The target is a DNA-binding response regulator from Alphaproteobacteria bacterium.

Target sequence: MNNKVKKMRVLIIDQFDICREGMKAILLQMDEGCEFLEADTIEDGAALAASLDLDLIIIDLDVPEIGSIGMLHKIETSGLKDNIVLFSTLEDYAVMHKAYRMGISAFIAERTKKEITISVFQIVLAGGKYFSPEVISGIPYFESQSSTSRFLVTTEEAPILSKRQFDVLRLLAEGKPNKVIARELNIATGTVKVHIAGILKSLKATNRTQAVSIANHINIL

Starting nanobody, numbered sequentially along the chain: QVKLEESGGGLVQAGGSLRLSCAASGSTFSINFIGWFRQAPGKEREFVADILWSGDITYYADSVKGRFTIYRDNYKNTVYLQMNSLKPEDTAVYYCNAVVGVIILEYWGQGTQVTVSS

All structures and binding outcomes here are computed, not measured.

## Design 1

The nanobody takes F33M and V102F. Its Phe33 touches target Tyr93, while Val102 lies against target Tyr130 and Pro133 and shares a backbone hydrogen bond with Phe131. Computed binding goes down, so the start remains the working design. No reliable pose emerges to explain why.

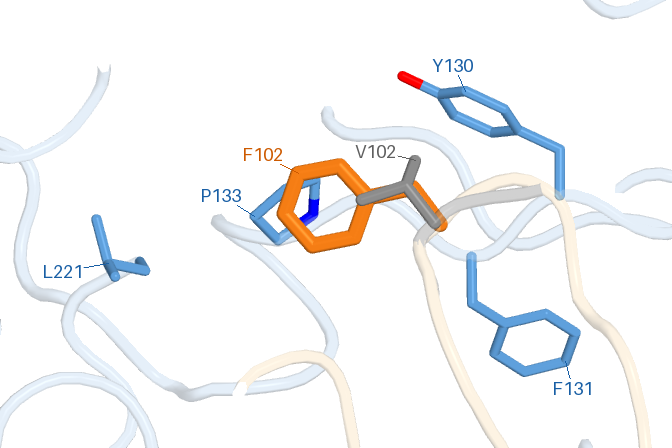
V102F overlaid on the earlier pose near Tyr130, Phe131 and Pro133, with the old side chain gray, the new orange and target residues blue. These views use one predicted model apiece and draw its polar contacts as dashes; the text follows the consensus of the predictions, so the two can differ.

## Design 2

V99F and I104D alter two CDR3 residues that touch target Tyr100. Ile104 also contacts target Phe131 and Lys129, hydrogen bonding to the latter's backbone. The pair is strongly disfavored by the calculation, and its pose is uncertain. Crowding from phenylalanine or burial of aspartate's charge could be responsible.

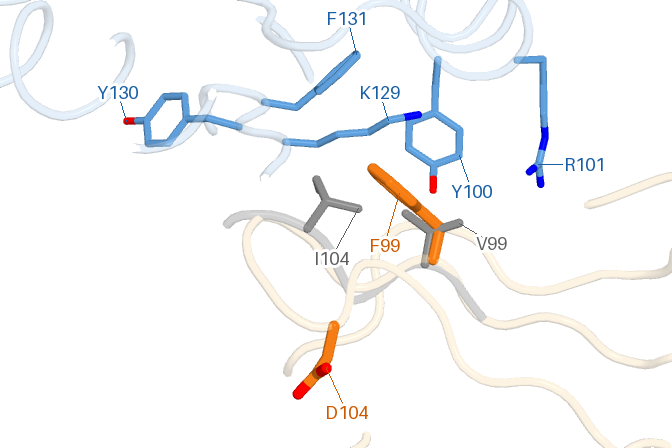
V99F and I104D on the earlier pose, near target Tyr100, Lys129 and Phe131.

## Design 3

W53Q, I57S and Y59Q all fall in CDR2. Trp53 has no stable partner, Ile57 touches target Tyr93, and Tyr59 touches target His97. This design is far inferior by the score and cannot be placed reliably. Smaller polar side chains may cover those target rings poorly.

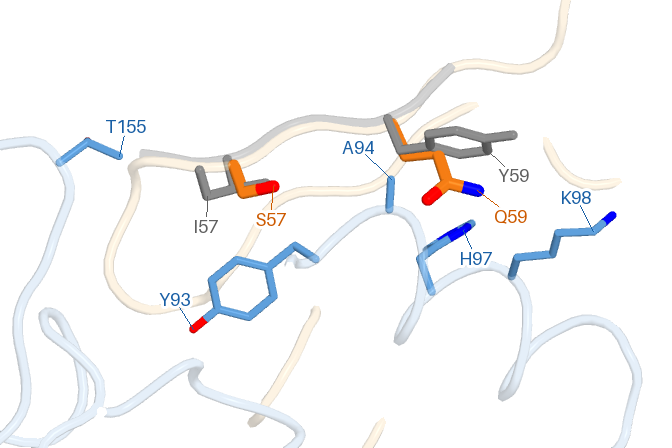
Y59Q and I57S on the earlier pose, near target Tyr93 and His97.

## Design 4

F33M returns with L52N, replacing two residues that lean on target Tyr93. Computed binding goes up, and this becomes the working design.

In a shifted pose, binder Met33 meets target Met96 and His97, while Asn52 stays on target Tyr93. Flexible methionine may fit this helix well, but F33M was also in the disfavored first design, so any benefit seems to depend on its companion mutation.

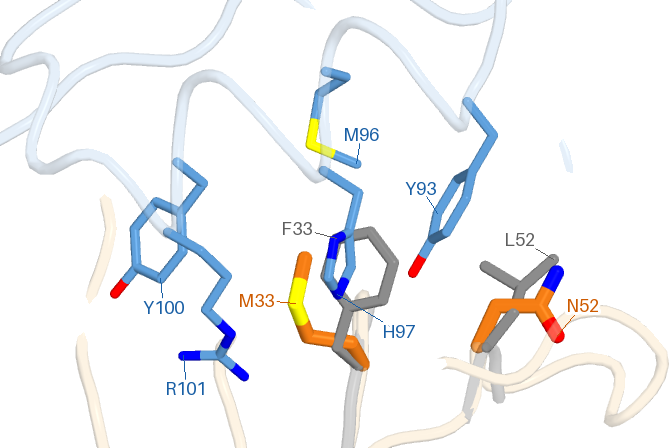
F33M and L52N near target Tyr93, Met96 and His97, with the old binder overlaid on the new pose.

## Design 5

Next come Y59Q, N97D and I103G. Binder Tyr59 rests on target Tyr93 and His97, Asn97 grazes target Arg101, and Ile103 contacts target Ile123. The combination is computed to be very unfavorable, with no dependable pose. Glycine would remove a hydrophobic contact and could loosen CDR3, though either other mutation may contribute.

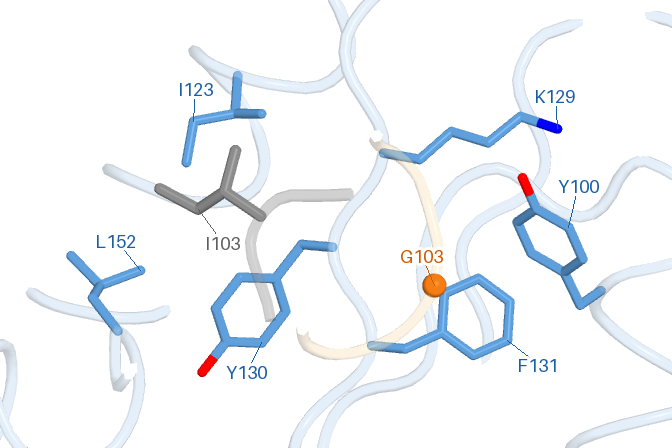
I103G on the earlier pose, near target Ile123 and Tyr130.

## Design 6

F29I changes a CDR1 residue now without a steady partner. D50S replaces an aspartate that packs against and hydrogen bonds to target His97 and forms a salt bridge with target Arg101. Computed binding falls sharply, leaving the pose unresolved. Short, neutral serine probably cannot replace those polar interactions.

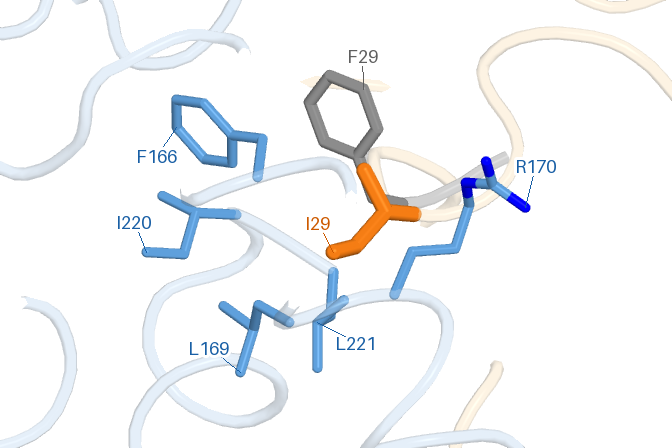
F29I on the earlier pose, near target Phe166 and Leu221.

## Design 7

S30T and W53I change binder residues with no lasting target contact. The result is much inferior by the score and lacks a trustworthy pose. The contacts do not explain this loss.

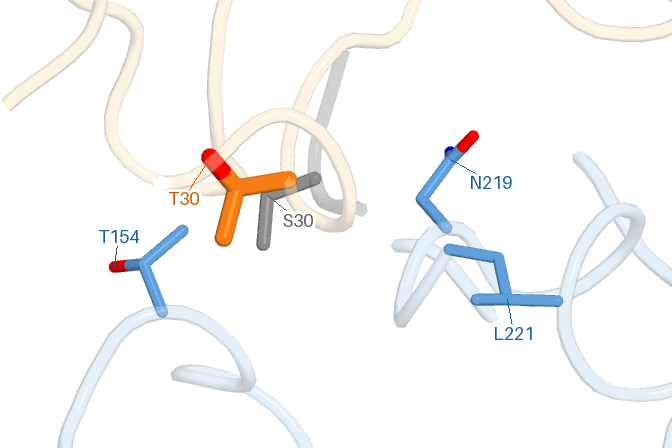
S30T on the earlier pose, near target Thr154 and Asn219.

## Design 8

S30E adds a charge at a noncontacting position, and N97V replaces the asparagine that brushes target Arg101. The calculation heavily disfavors them and settles on no pose. Asn97 might support the base of CDR3, but its light contact explains little.

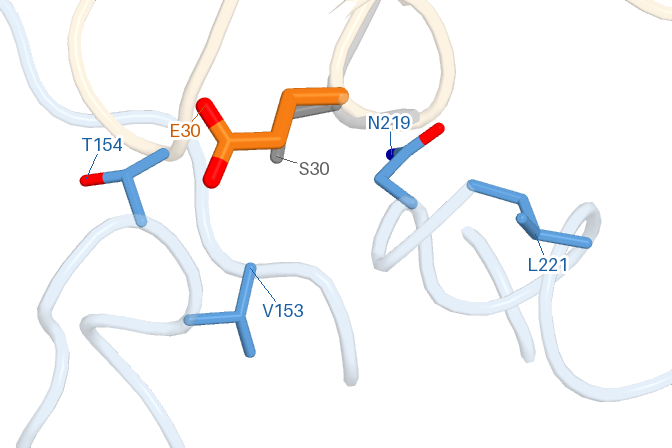
S30E on the earlier pose, near target Val153 and Thr154.

## Design 9

F29L is paired with N52R. Binder Phe29 has no regular contact, and Asn52 touches target Tyr93. The pair is favored by the calculation and joins the working design.

Leu29 remains unengaged, Arg52 keeps the Tyr93 contact, and binder Met33 leaves target His97 as the pose moves. Arginine's long, cationic side chain may suit the aromatic ring, although its effect is not separated from that of F29L.

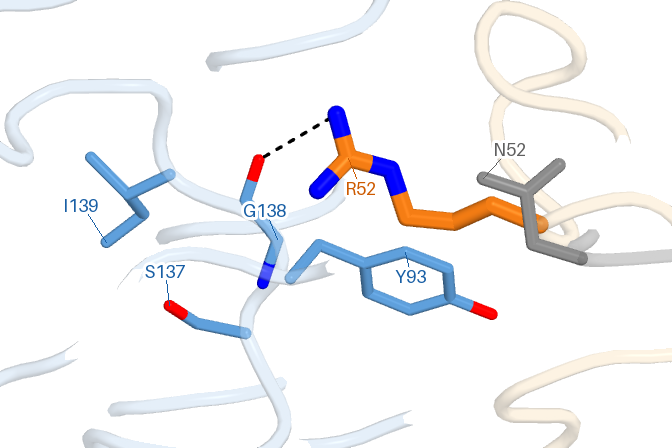
N52R with target Tyr93, Ser137 and Gly138.

## Design 10

This design combines S54M, V102F and L105V. Binder Ser54 and Leu105 lack steady partners, while Val102 still contacts target Tyr130, Pro133 and the Phe131 backbone. It is superior by the score, and all three mutations carry forward.

The pose adjusts, with Phe102 keeping valine's contacts, Met54 skimming target Ser137 and Gly138, and Val105 unengaged. A phenyl ring may cover the tyrosine and proline more fully. However, Met33 and Phe102 together were disfavored in the first design, so the surrounding sequence appears to matter.

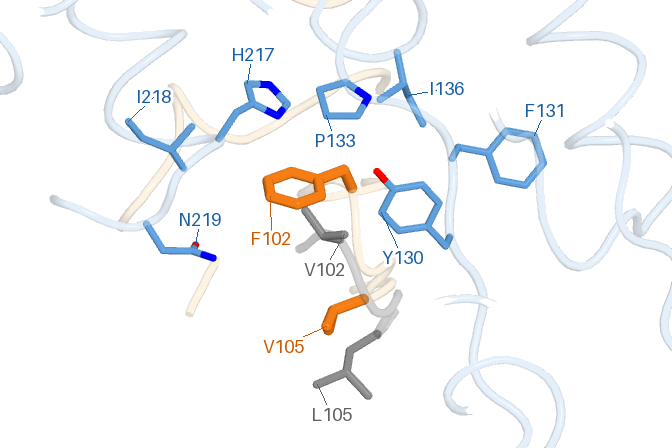
V102F and L105V with target Tyr130, Phe131 and Pro133.

## Design 11

D50H removes the acid that engages target His97 and Arg101, while N97D adds one where the binder only just reaches Arg101. Computed binding drops steeply, and no clear pose results. An acid at 97 apparently cannot stand in for Asp50, at least alongside a bulky histidine.

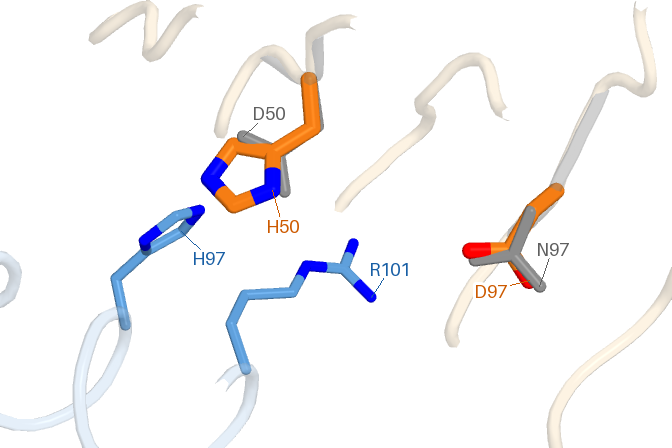
D50H and N97D on the earlier pose, near target His97 and Arg101.

## Design 12

The mutations are N32T and M54I. Binder Asn32 sits against target Ile136, and Met54 lightly touches target Ser137 and Gly138. The change is computed to be unfavorable.

In a shifted pose, Thr32 keeps Ile136 and adds target His217, while Ile54 reaches target Ile139, Gln210, Ser213 and Ile214. These contacts do not account for the decline, a reminder that touching more residues need not improve predicted binding.

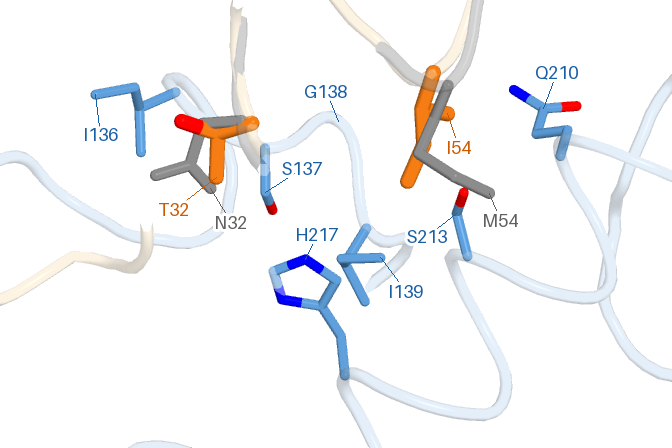
M54I and N32T near target Ile136, Ile139 and His217, with the old binder overlaid on the new pose.

## Design 13

D50N neutralizes the partner of target His97 and Arg101, and F102E replaces the ring lying on target Tyr130 and Pro133. The design is far inferior by the score, with its placement uncertain. Both losing the salt bridge and putting a charge on a nonpolar patch are plausible costs.

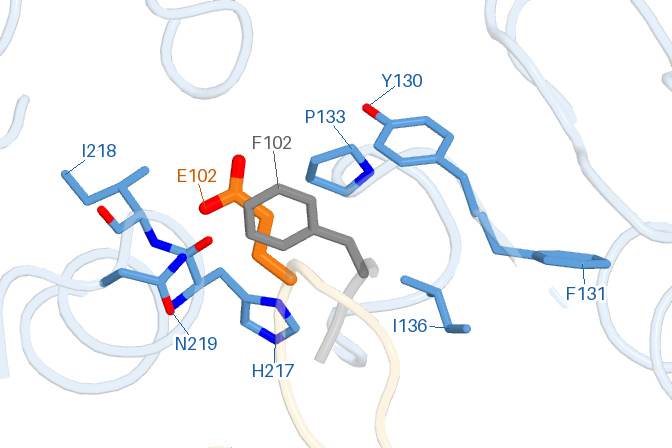
F102E on the earlier pose, near target Tyr130 and Pro133.

## Design 14

L29W enlarges a residue without stable contacts, and Y59V shortens one spanning target Tyr93, Ala94 and His97. Computed binding goes down.

Trp29 finds no steady partner, and Val59 retains only His97. The pose shifts, bringing binder Phe47 onto target His97 and Met54 onto target Ile139. These gains probably fail to make up for tyrosine's broad coverage of the helix.

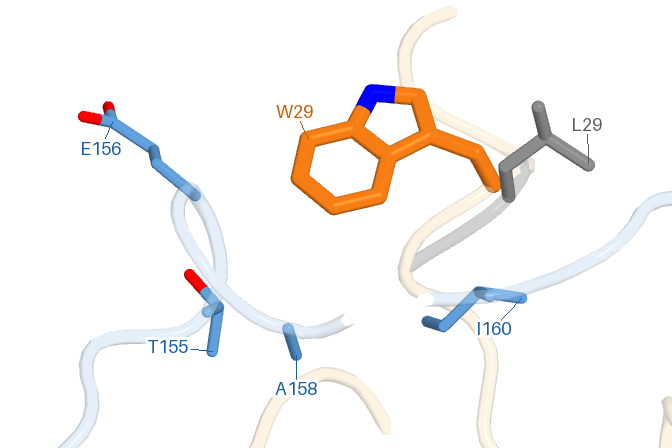
L29W near target Thr155 and Glu156, with the old binder overlaid on the new pose.

## Design 15

S30D alters an unengaged serine, and R52Y replaces the arginine on target Tyr93. The calculation strongly disfavors the pair and gives no reliable pose. A rigid ring may fit poorly where leucine, asparagine and arginine are accommodated. Alternatively, Ser30 may matter to loop shape, since every design replacing it fares badly.

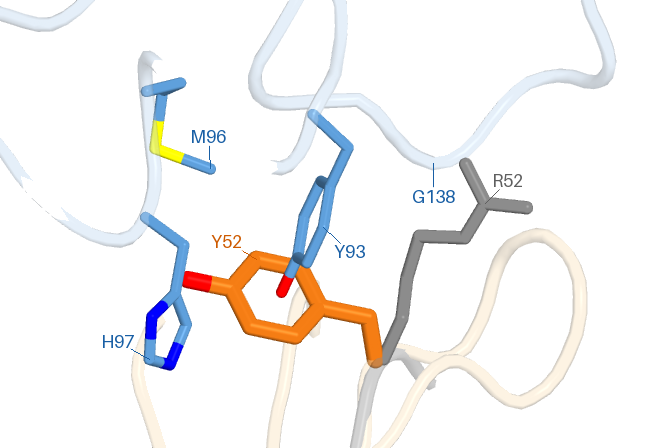
R52Y on the earlier pose, near target Tyr93 and Met96.

## Design 16

D50N is combined with G101Y and F102Y. Binder Asp50 holds target His97 and Arg101, Gly101 grazes target Ile136, and Phe102 covers target Tyr130 and Pro133. Computed binding plunges, and the pose is undetermined. The missing salt bridge is again a suspect, as is added bulk in CDR3.

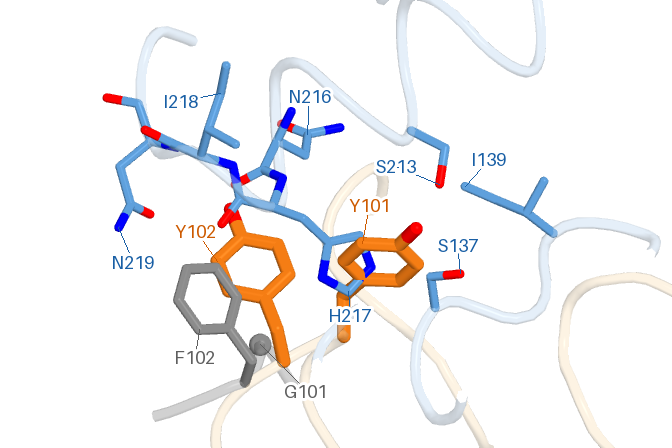
F102Y and G101Y on the earlier pose, near target Ser137 and His217.

## Design 17

M54S restores serine where methionine brushes target Ser137 and Gly138, while Y59H changes the ring on target Tyr93, Ala94 and His97. This is computed to be highly unfavorable, without a settled pose. Smaller, more polar histidine may cover the helix less well, though the reversion could also contribute.

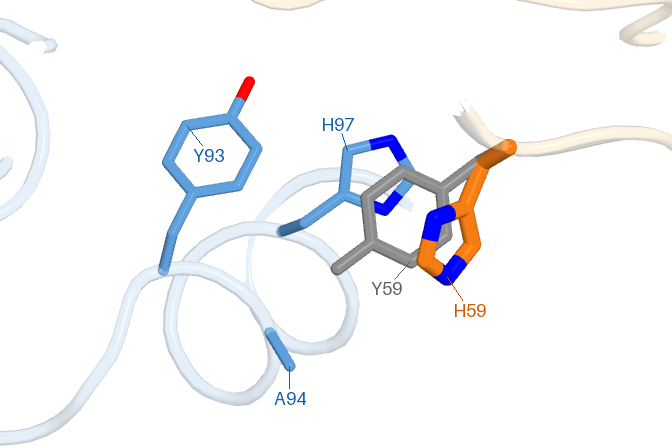
Y59H on the earlier pose, near target Tyr93, Ala94 and His97.

## What the target wants

Design 10 is the best overall. Carrying F29L, F33M, L52R, S54M, V102F and L105V, it is far superior to the start by the score and has a confidently predicted interface.

Final sequence: QVKLEESGGGLVQAGGSLRLSCAASGSTLSINMIGWFRQAPGKEREFVADIRWMGDITYYADSVKGRFTIYRDNYKNTVYLQMNSLKPEDTAVYYCNAVVGFIIVEYWGQGTQVTVSS

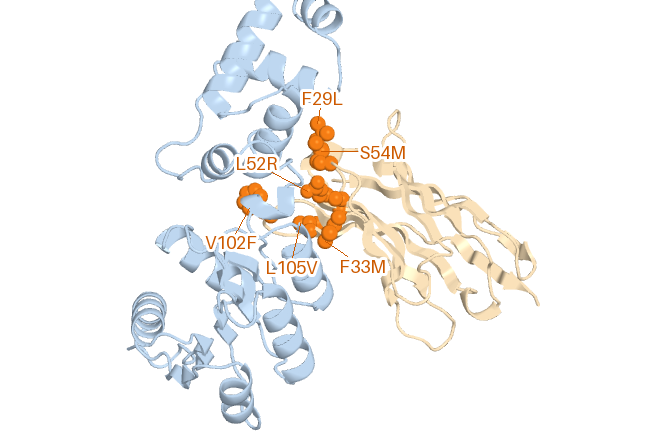
The final complex, with the target pale blue, the binder pale orange and side chains that differ from the start as orange spheres.

Along the target helix from Tyr93 to Arg101, the predictions favor binder Asp50 paired with target His97 and Arg101, with framework Phe37 and Phe47 against that arginine. They also favor a broad aromatic side chain at 59, where tyrosine joins binder Arg52 and Ile57 around target Tyr93. Every design replacing Asp50 or Tyr59 is disfavored, although neither is ever changed alone.

In CDR3, the favored pattern is hydrophobic packing with backbone pairing. Binder Phe102 covers target Tyr130 and Pro133, and Ile103 meets target Ile123, while the backbones of 102 and 104 hydrogen bond to target Phe131 and Lys129. Target Tyr100 is surrounded by binder Met33, Val99 and Ile104 and hydrogen bonds to binder Glu106.

The predictions argue against acids at 102 or 104, glycine at 103, and large rings at 52, 99 or 101. They also suggest caution with binder Ser30 and Trp53, despite their lack of steady contacts. Each of these warnings rests on combined mutations, so the individual costs remain inferences.